A tryptophan set in a helix, between a lysine and a histidine, is the most distinctive residue of this site on the putative IS4/5 family transposase (DUF4096) from Paraburkholderia. The site also takes in a loop rich in proline, a helix bearing glutamine, tyrosine and leucine, and a stretch of loop arginines.

Target sequence, possibly one domain of the protein: MLHIPLSDADWARVQSLFPELPSARGRPRRSDREILNAILWLHQHKEKWHRLPATFPPQQTCYLRYMTWRKSGVLEQVYERLPVCDPELSMS

Starting minibinder, 92 residues: SREDAEAAARFIDRLESRYGDRARDIAIRNIERALRENPGNPQKGVVEGQILAMEELLQLGIITNAQANQAWNELMDELEERGLDFEEIMAQ

The predicted pose of the binder on its target:
């Protein structure tokens, strides 16, 4: 069973899929890891977007990032690298 | 589409009333753009435009995370009252 929020070890397996700004002048997007936690939580619990708990980043932020990552293929690669049991995790 | 136009107007009016003219302009701009990007599907355009507007307001610091969550919940409640499903709308 994949633990949500991701352990440091599991995050390390996918971290290269989420490049940080090259200059590092802006603060790193702490939100990529937290947003991924939200997406994985929804898929693990088979919940709809409007049920995302408020403990995660804002729902619109998570949704928009999910769409970007789904279209780019990043999310598919996340599922390949993590012990995720359901490859059908996509918005229907 | 009359219901979609009314939903857009309510969202725009709420943002102006709560957060002022800048928030209103951001709402209008994002909804207009999303409608252009979804020709023939004003339902999706209006919903997507609201989501994009909420994210822009959050990134600019005009609204807080709590206020973004409130707006998200208001959107979801309105869709439910109309008998509409968020995931179905966005999958079109």
């Amino acid at each position: 069973m994949l633990h949500i929020p991701l352990s440091d070890a599991d995050w390390a397996r996918v971290q290269s899929l989420f490049p940080e700004l090259p200059s590092a002048r802006g603060r790193p997007r702490r939100s990529d890891r937290e947003i991924l936690n939200a997406i994985l939580w929804l898929h693990q619990h088979k919940e709809k977007w409007h049920r995302l708990p408020a403990t995660f980043p804002p729902q619109q932020t998570c949704y928009l990032r999910y769409m970007t990552w789904r279209k780019s293929g990043v999310l598919e690669q996340v599922y390949e690298r993590l012990p995720v049991c359901d490859p059908e995790l996509s918005m229907s | 589409s009359r219901e979609d136009a009314e939903a857009a107007a309510r969202f725009i009016d709420r943002l102006e009333s709560r957060y002022g003219d800048r928030a209103r302009d951001i709402a209008i701009r994002n909804i207009e753009r999303a409608l252009r990007e979804n020709p023939g599907n004003p339902q999706k355009g209006v919903v997507e435009g609201q989501i994009l507007a909420m994210e822009e307001l959050l990134q600019l610091g005009i609204i807080t995370n709590a206020q973004a969550n409130q707006a998200w919940n208001e959107l979801m409640d309105e869709l439910e009252e109309r008998g509409l499903d968020f995931e179905e709308i966005m999958a079109q």

The binder met the target mainly through helices 3, 4 and 5. Every structure and effect on binding described here was computed, not measured. Each step was compared with the parent sequence, meaning the best design up to that point.

## Step 1: Q50M

Q50M, in binder helix 3, was predicted to leave binding about the same. Neither glutamine nor methionine made steady contact with the target, so the more hydrophobic side chain probably had nothing to rest against. The parent sequence stayed as it was.

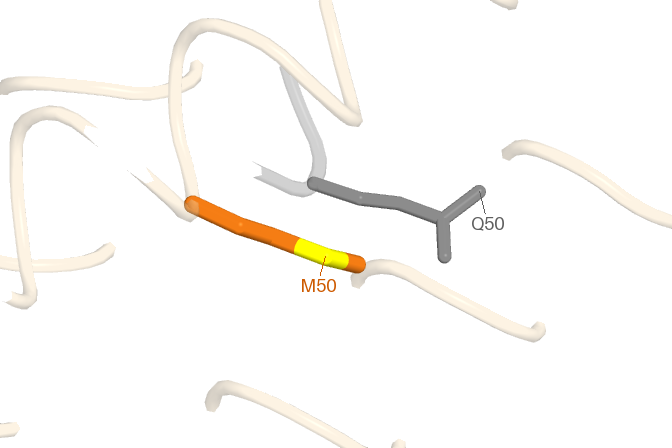
Binder mutation Q50M is shown with the old side chain gray and the new one orange; target residues, blue in the close-ups, are too distant to appear here. Each close-up shows one of several predicted models, with close polar atoms joined by dashes; a bond that most other predictions lack is treated as absent in the text.

## Step 2: I51Y

The neighboring mutation, I51Y, was predicted to impair binding and was dropped. Isoleucine had packed against target Q60 and L64, whereas the tyrosine variant could not be placed with confidence. A large ring with a polar tip may have fitted poorly against that helix.

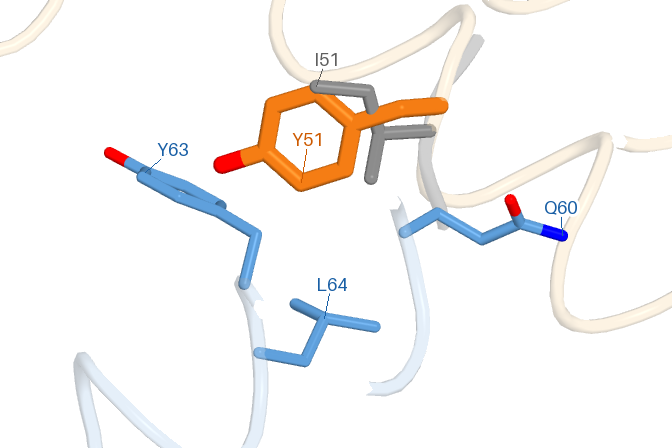
Binder mutation I51Y is shown with target Q60, Y63 and L64.

## Step 3: M90Y

In helix 5, M90Y was predicted to impair binding. Methionine had rested on target Y63, and no reliable arrangement emerged with tyrosine. A flexible side chain may have followed the target's ring more easily than another rigid ring could. Methionine was retained.

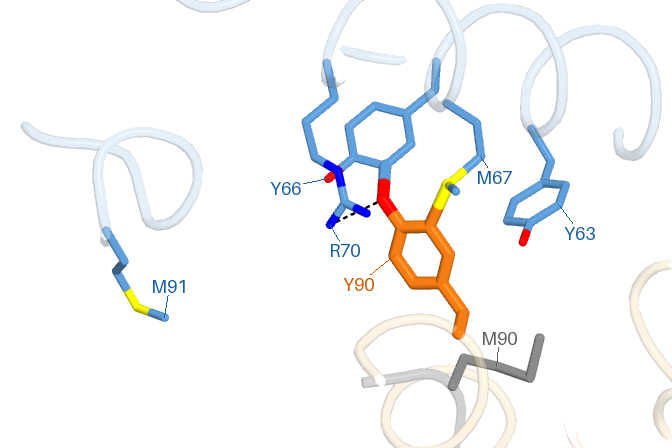
Binder mutation M90Y appears among target Y63, Y66, M67, R70 and M91.

## Step 4: W72F

W72F, in helix 4, was predicted to improve binding and entered the parent sequence. Phenylalanine kept the tryptophan's packing against target W49, Q59 and Q60 and added target H50. Binder E55 gained a hydrogen bond to target Q60, while binder N69 packed against target Q59 and bonded to its backbone. In exchange, binder I51 lost contact with target Q60, and binder E87 lost its contacts with target K48 and the W49 backbone. The smaller ring may have let helix 4 settle more favorably.

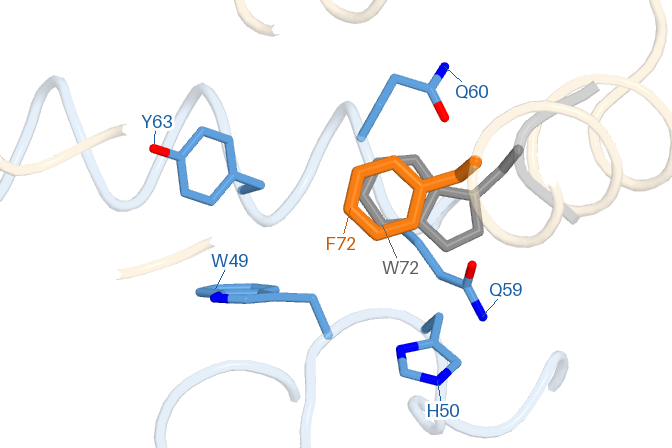
Binder mutation W72F is shown with target W49, H50, Q59, Q60 and Y63.

## Step 5: L52G and E55L

Together, L52G and E55L in helix 3 were predicted to impair binding severely, and neither was kept. Binder L52 and E55 had both packed against target L64, with E55 also hydrogen bonding to target Q60 and T61. The variant had no dependable bound structure. Glycine removes a packing surface and tends to destabilize helices, while a leucine side chain cannot hydrogen bond, so either mutation could have been responsible.

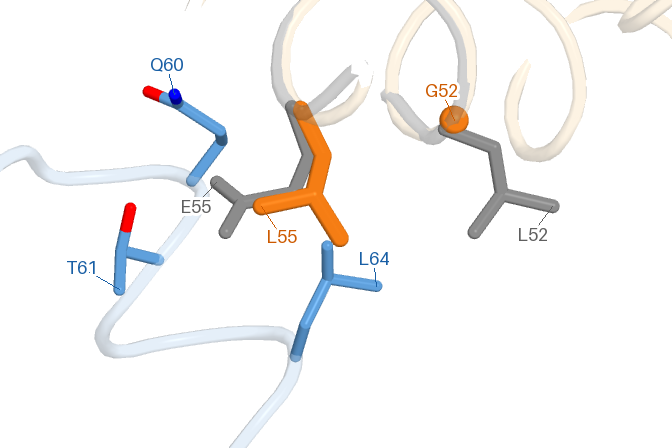
Binder mutations L52G and E55L, laid onto the earlier design's pose, are shown with target Q60, T61 and L64.

## Step 6: L58N and N69H

Pairing L58N in helix 3 with N69H in helix 4 was predicted to improve binding, and both were carried forward. Binder L58 had packed against target P58, which its replacement only grazed. Binder N69 had contacted only target Q59, but histidine lay against target A54, P58 and Q59 and hydrogen bonded to Q59 and the F56 backbone.

Elsewhere, binder I51, A68 and N73 gained contacts with target Q60, P58 and Q59, respectively, and binder E55 lost its bond to target Q60. A polar ring plausibly suited this loop, though the two mutations were not tested separately.

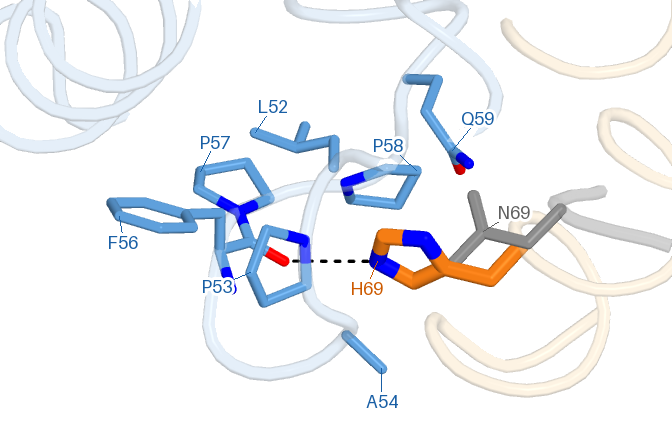
Binder mutation N69H is shown beside target L52, P53, A54, F56, P57, P58 and Q59.

## Step 7: M54Q and F72L

M54Q with F72L was predicted to impair binding greatly, so the parent sequence stood. Binder M54 in helix 3 and F72 in helix 4 had converged on target Q60, with F72 also against target W49 and Q59. The variant's placement was uncertain. Losing a hydrophobic side chain, a flat ring or both may have loosened this shared patch.

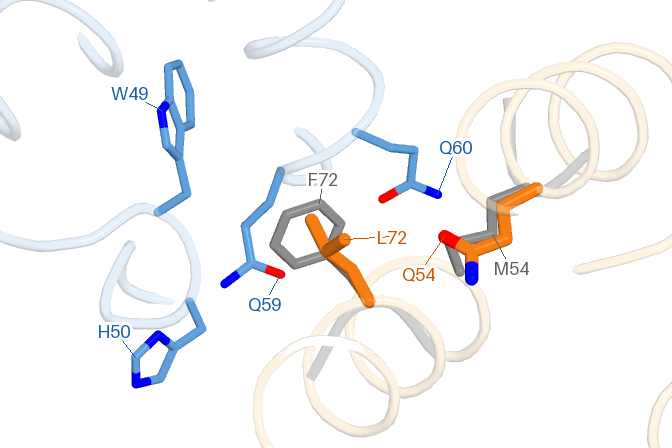
Binder mutations M54Q and F72L appear with target W49, H50, Q59 and Q60.

## Step 8: E48L

Predicted binding hardly moved with E48L in helix 3, which was not adopted. Glutamate had made no lasting target contact, and leucine merely brushed target L64. Binder A68 and H69 lost their packing against target P58, and H69 its bond to the target F56 backbone. The contacts did not explain why those losses cost so little.

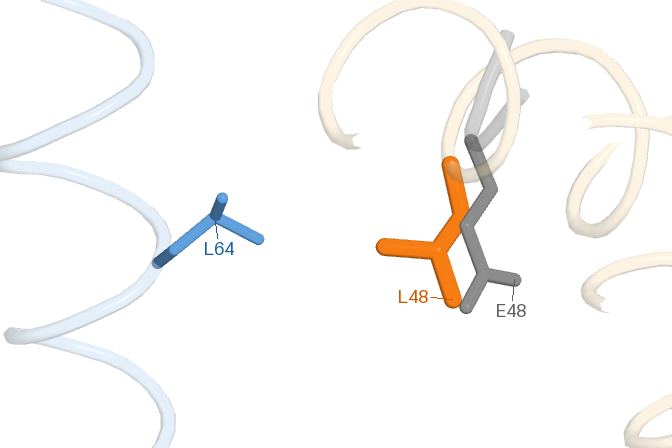
Binder mutation E48L is shown with target L64.

## Step 9: F86Y

Adding a hydroxyl in helix 5 through F86Y was predicted to impair binding. Both rings packed against target W49 and Y63, so the contacts offered no explanation. One possibility was the cost of partly burying a polar group among aromatic side chains. Phenylalanine stayed.

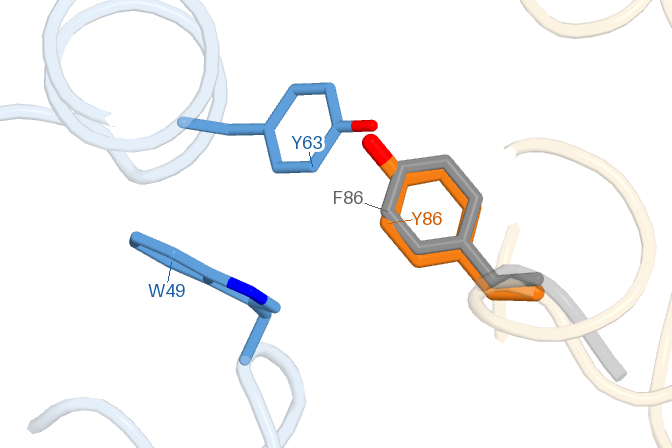
Binder mutation F86Y appears beside target W49 and Y63.

## Step 10: A68E

A68E, in helix 4, was predicted to impair binding sharply and was discarded. Alanine had sat against target P58, and the glutamate variant gave no trustworthy complex. A spot occupied by a methyl group probably had little room for a longer, charged side chain.

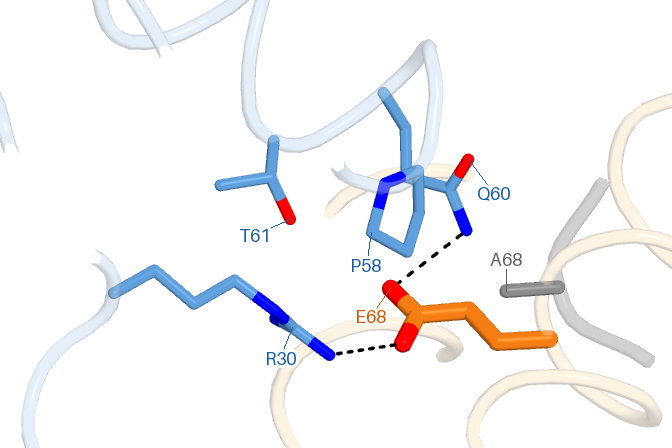
Binder mutation A68E is shown with target R30, P58, Q60 and T61.

## Step 11: I51L

I51L was predicted to make little difference to binding, and isoleucine remained. Leucine preserved this helix 3 position's packing against target Q60 while trading target L64 for Y63. Taken with I51Y, this suggested that a medium aliphatic side chain mattered more than its branching.

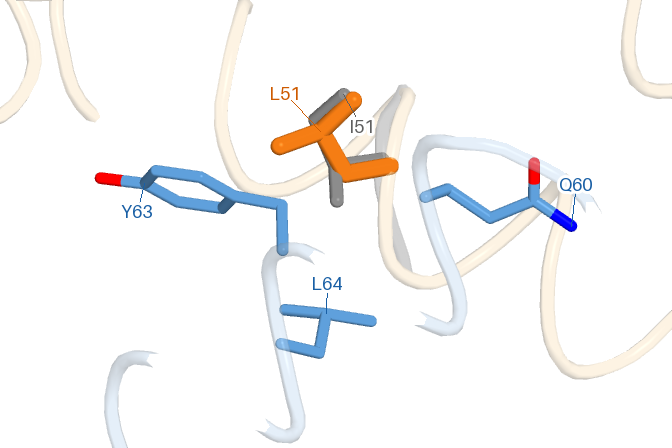
Binder mutation I51L appears with target Q60, Y63 and L64.

## Step 12: F72S

Shortening the side chain with F72S was predicted to impair binding severely. Phenylalanine had spanned target W49, Q59 and Q60, whereas serine reached only Q59. The small polar residue probably left a gap between helix 4 and the target tryptophan. The mutation was not kept.

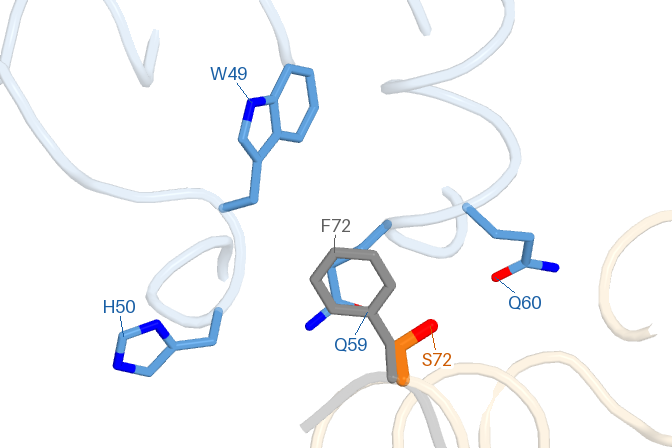
Binder mutation F72S is shown with target W49, H50, Q59 and Q60.

## Step 13: M76Q and F86I

The combination of M76Q and F86I was predicted to impair binding by a wide margin and was set aside. Binder M76 in helix 4 had covered target H50, and binder F86 in helix 5 had bridged target W49 and Y63. No convincing binding geometry remained. Poorer packing around these target rings seemed likely, but neither mutation could be singled out.

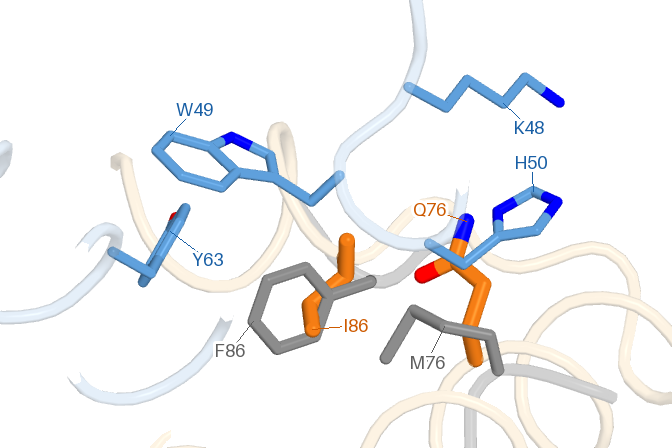
Binder mutations M76Q and F86I appear with target K48, W49, H50 and Y63.

## Step 14: F72W

Restoring tryptophan with F72W was predicted to impair binding, so phenylalanine remained. The larger ring kept contact with target W49, Q59 and Q60 and added target Y63, which binder I51 now touched too. Wider contact evidently did not ensure a better fit. With serine also disfavored, the position appeared to suit a ring of intermediate size.

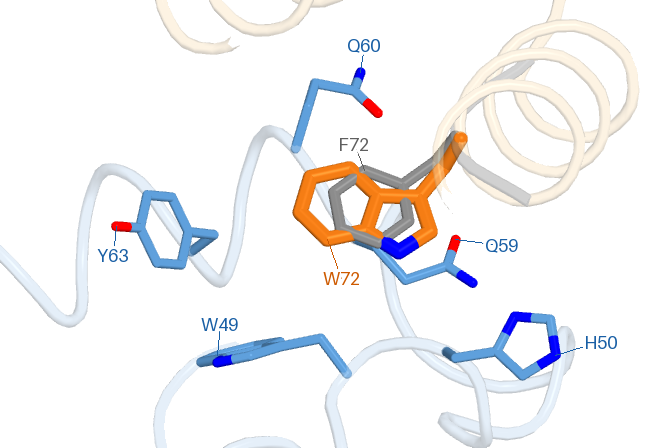
Binder mutation F72W is shown with target W49, H50, Q59, Q60 and Y63.

## Step 15: H69Y and D85E

H69Y and D85E were jointly predicted to improve binding, and both joined the parent sequence. Tyrosine kept the histidine's packing and extended it to target L52, P53 and P57. It gave up the hydrogen bond to target Q59 but bonded to the backbone of target P53 and P57 as well as F56. In the loop before helix 5, binder D85 had by then only skimmed target K48, whereas the longer glutamate formed a salt bridge.

Binder N58 also gained a backbone hydrogen bond with target R27, and binder N73 packed against target H50. Aromatic packing on prolines and better charge pairing could each have contributed.

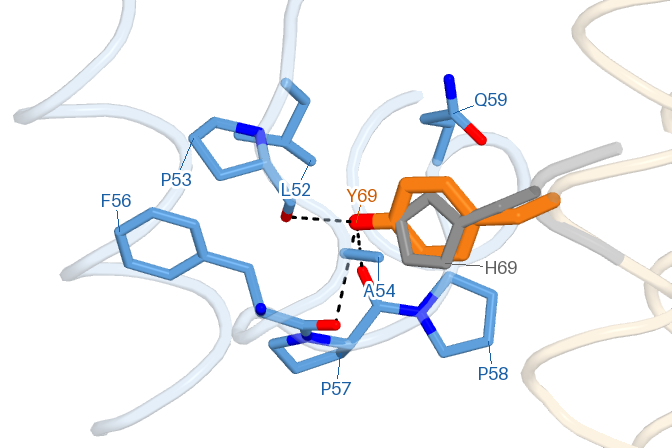
Binder mutation H69Y appears beside target L52, P53, A54, F56, P57, P58 and Q59.

## Step 16: Q59E

Q59E, in binder helix 3, was predicted to leave binding essentially unchanged and was not retained. Glutamine had made marginal contact with target R25, R27 and R30. Glutamate only brushed the latter two, and binder N58 lost its backbone hydrogen bond with target R27. The new charge formed no salt bridge, perhaps because the arginines were too distant or mobile.

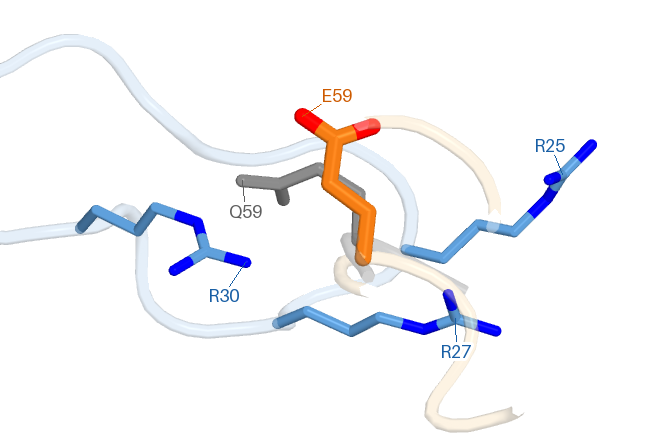
Binder mutation Q59E is shown with target R25, R27 and R30.

## The resulting design

The best design came from step 15 and differed from the start by L58N, N69Y, W72F and D85E. It was predicted to bind far better than the starting design, with a confidently modelled interface.

Final sequence: SREDAEAAARFIDRLESRYGDRARDIAIRNIERALRENPGNPQKGVVEGQILAMEELNQLGIITNAQAYQAFNELMDELEERGLEFEEIMAQ

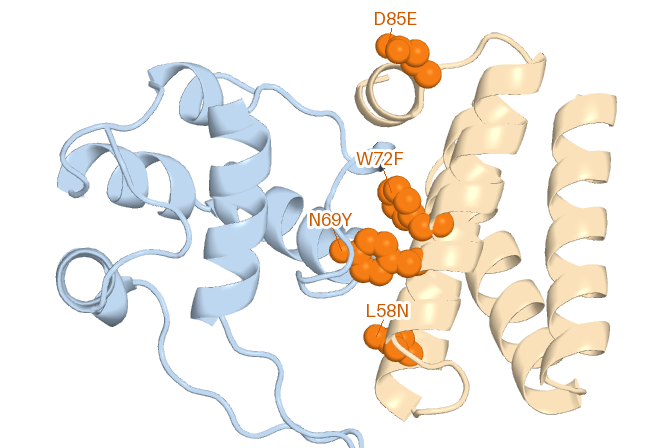
The whole final complex is shown with the target pale blue, the binder pale orange and the side chains that differ from the start as orange spheres.

The predictions favored phenylalanine at binder positions 72 and 86, both against target W49, with the former also meeting target Q59 and Q60 and the latter target Y63. Beside them, they favored isoleucine or leucine at binder position 51, methionine at 90 and a small alanine at 68. The best design also laid binder Y69 along the target's proline-rich loop, paired binder E85 with target K48, and used binder L52, M54 and M76 for packing and E55 and N58 for hydrogen bonds. Those positions were varied only in pairs, so their individual worth remained uncertain.

On the binder, the predictions argued against serine or tryptophan at 72, tyrosine at 51, 86 or 90, and glutamate at 68. They also disfavored L52G with E55L, M54Q with F72L, and M76Q with F86I, while the mutations at peripheral positions 48, 50 and 59 offered no gain. Overall, they favored closely sized nonpolar side chains against the target's helices, with hydrogen bonding and charged groups placed where they could reach a partner.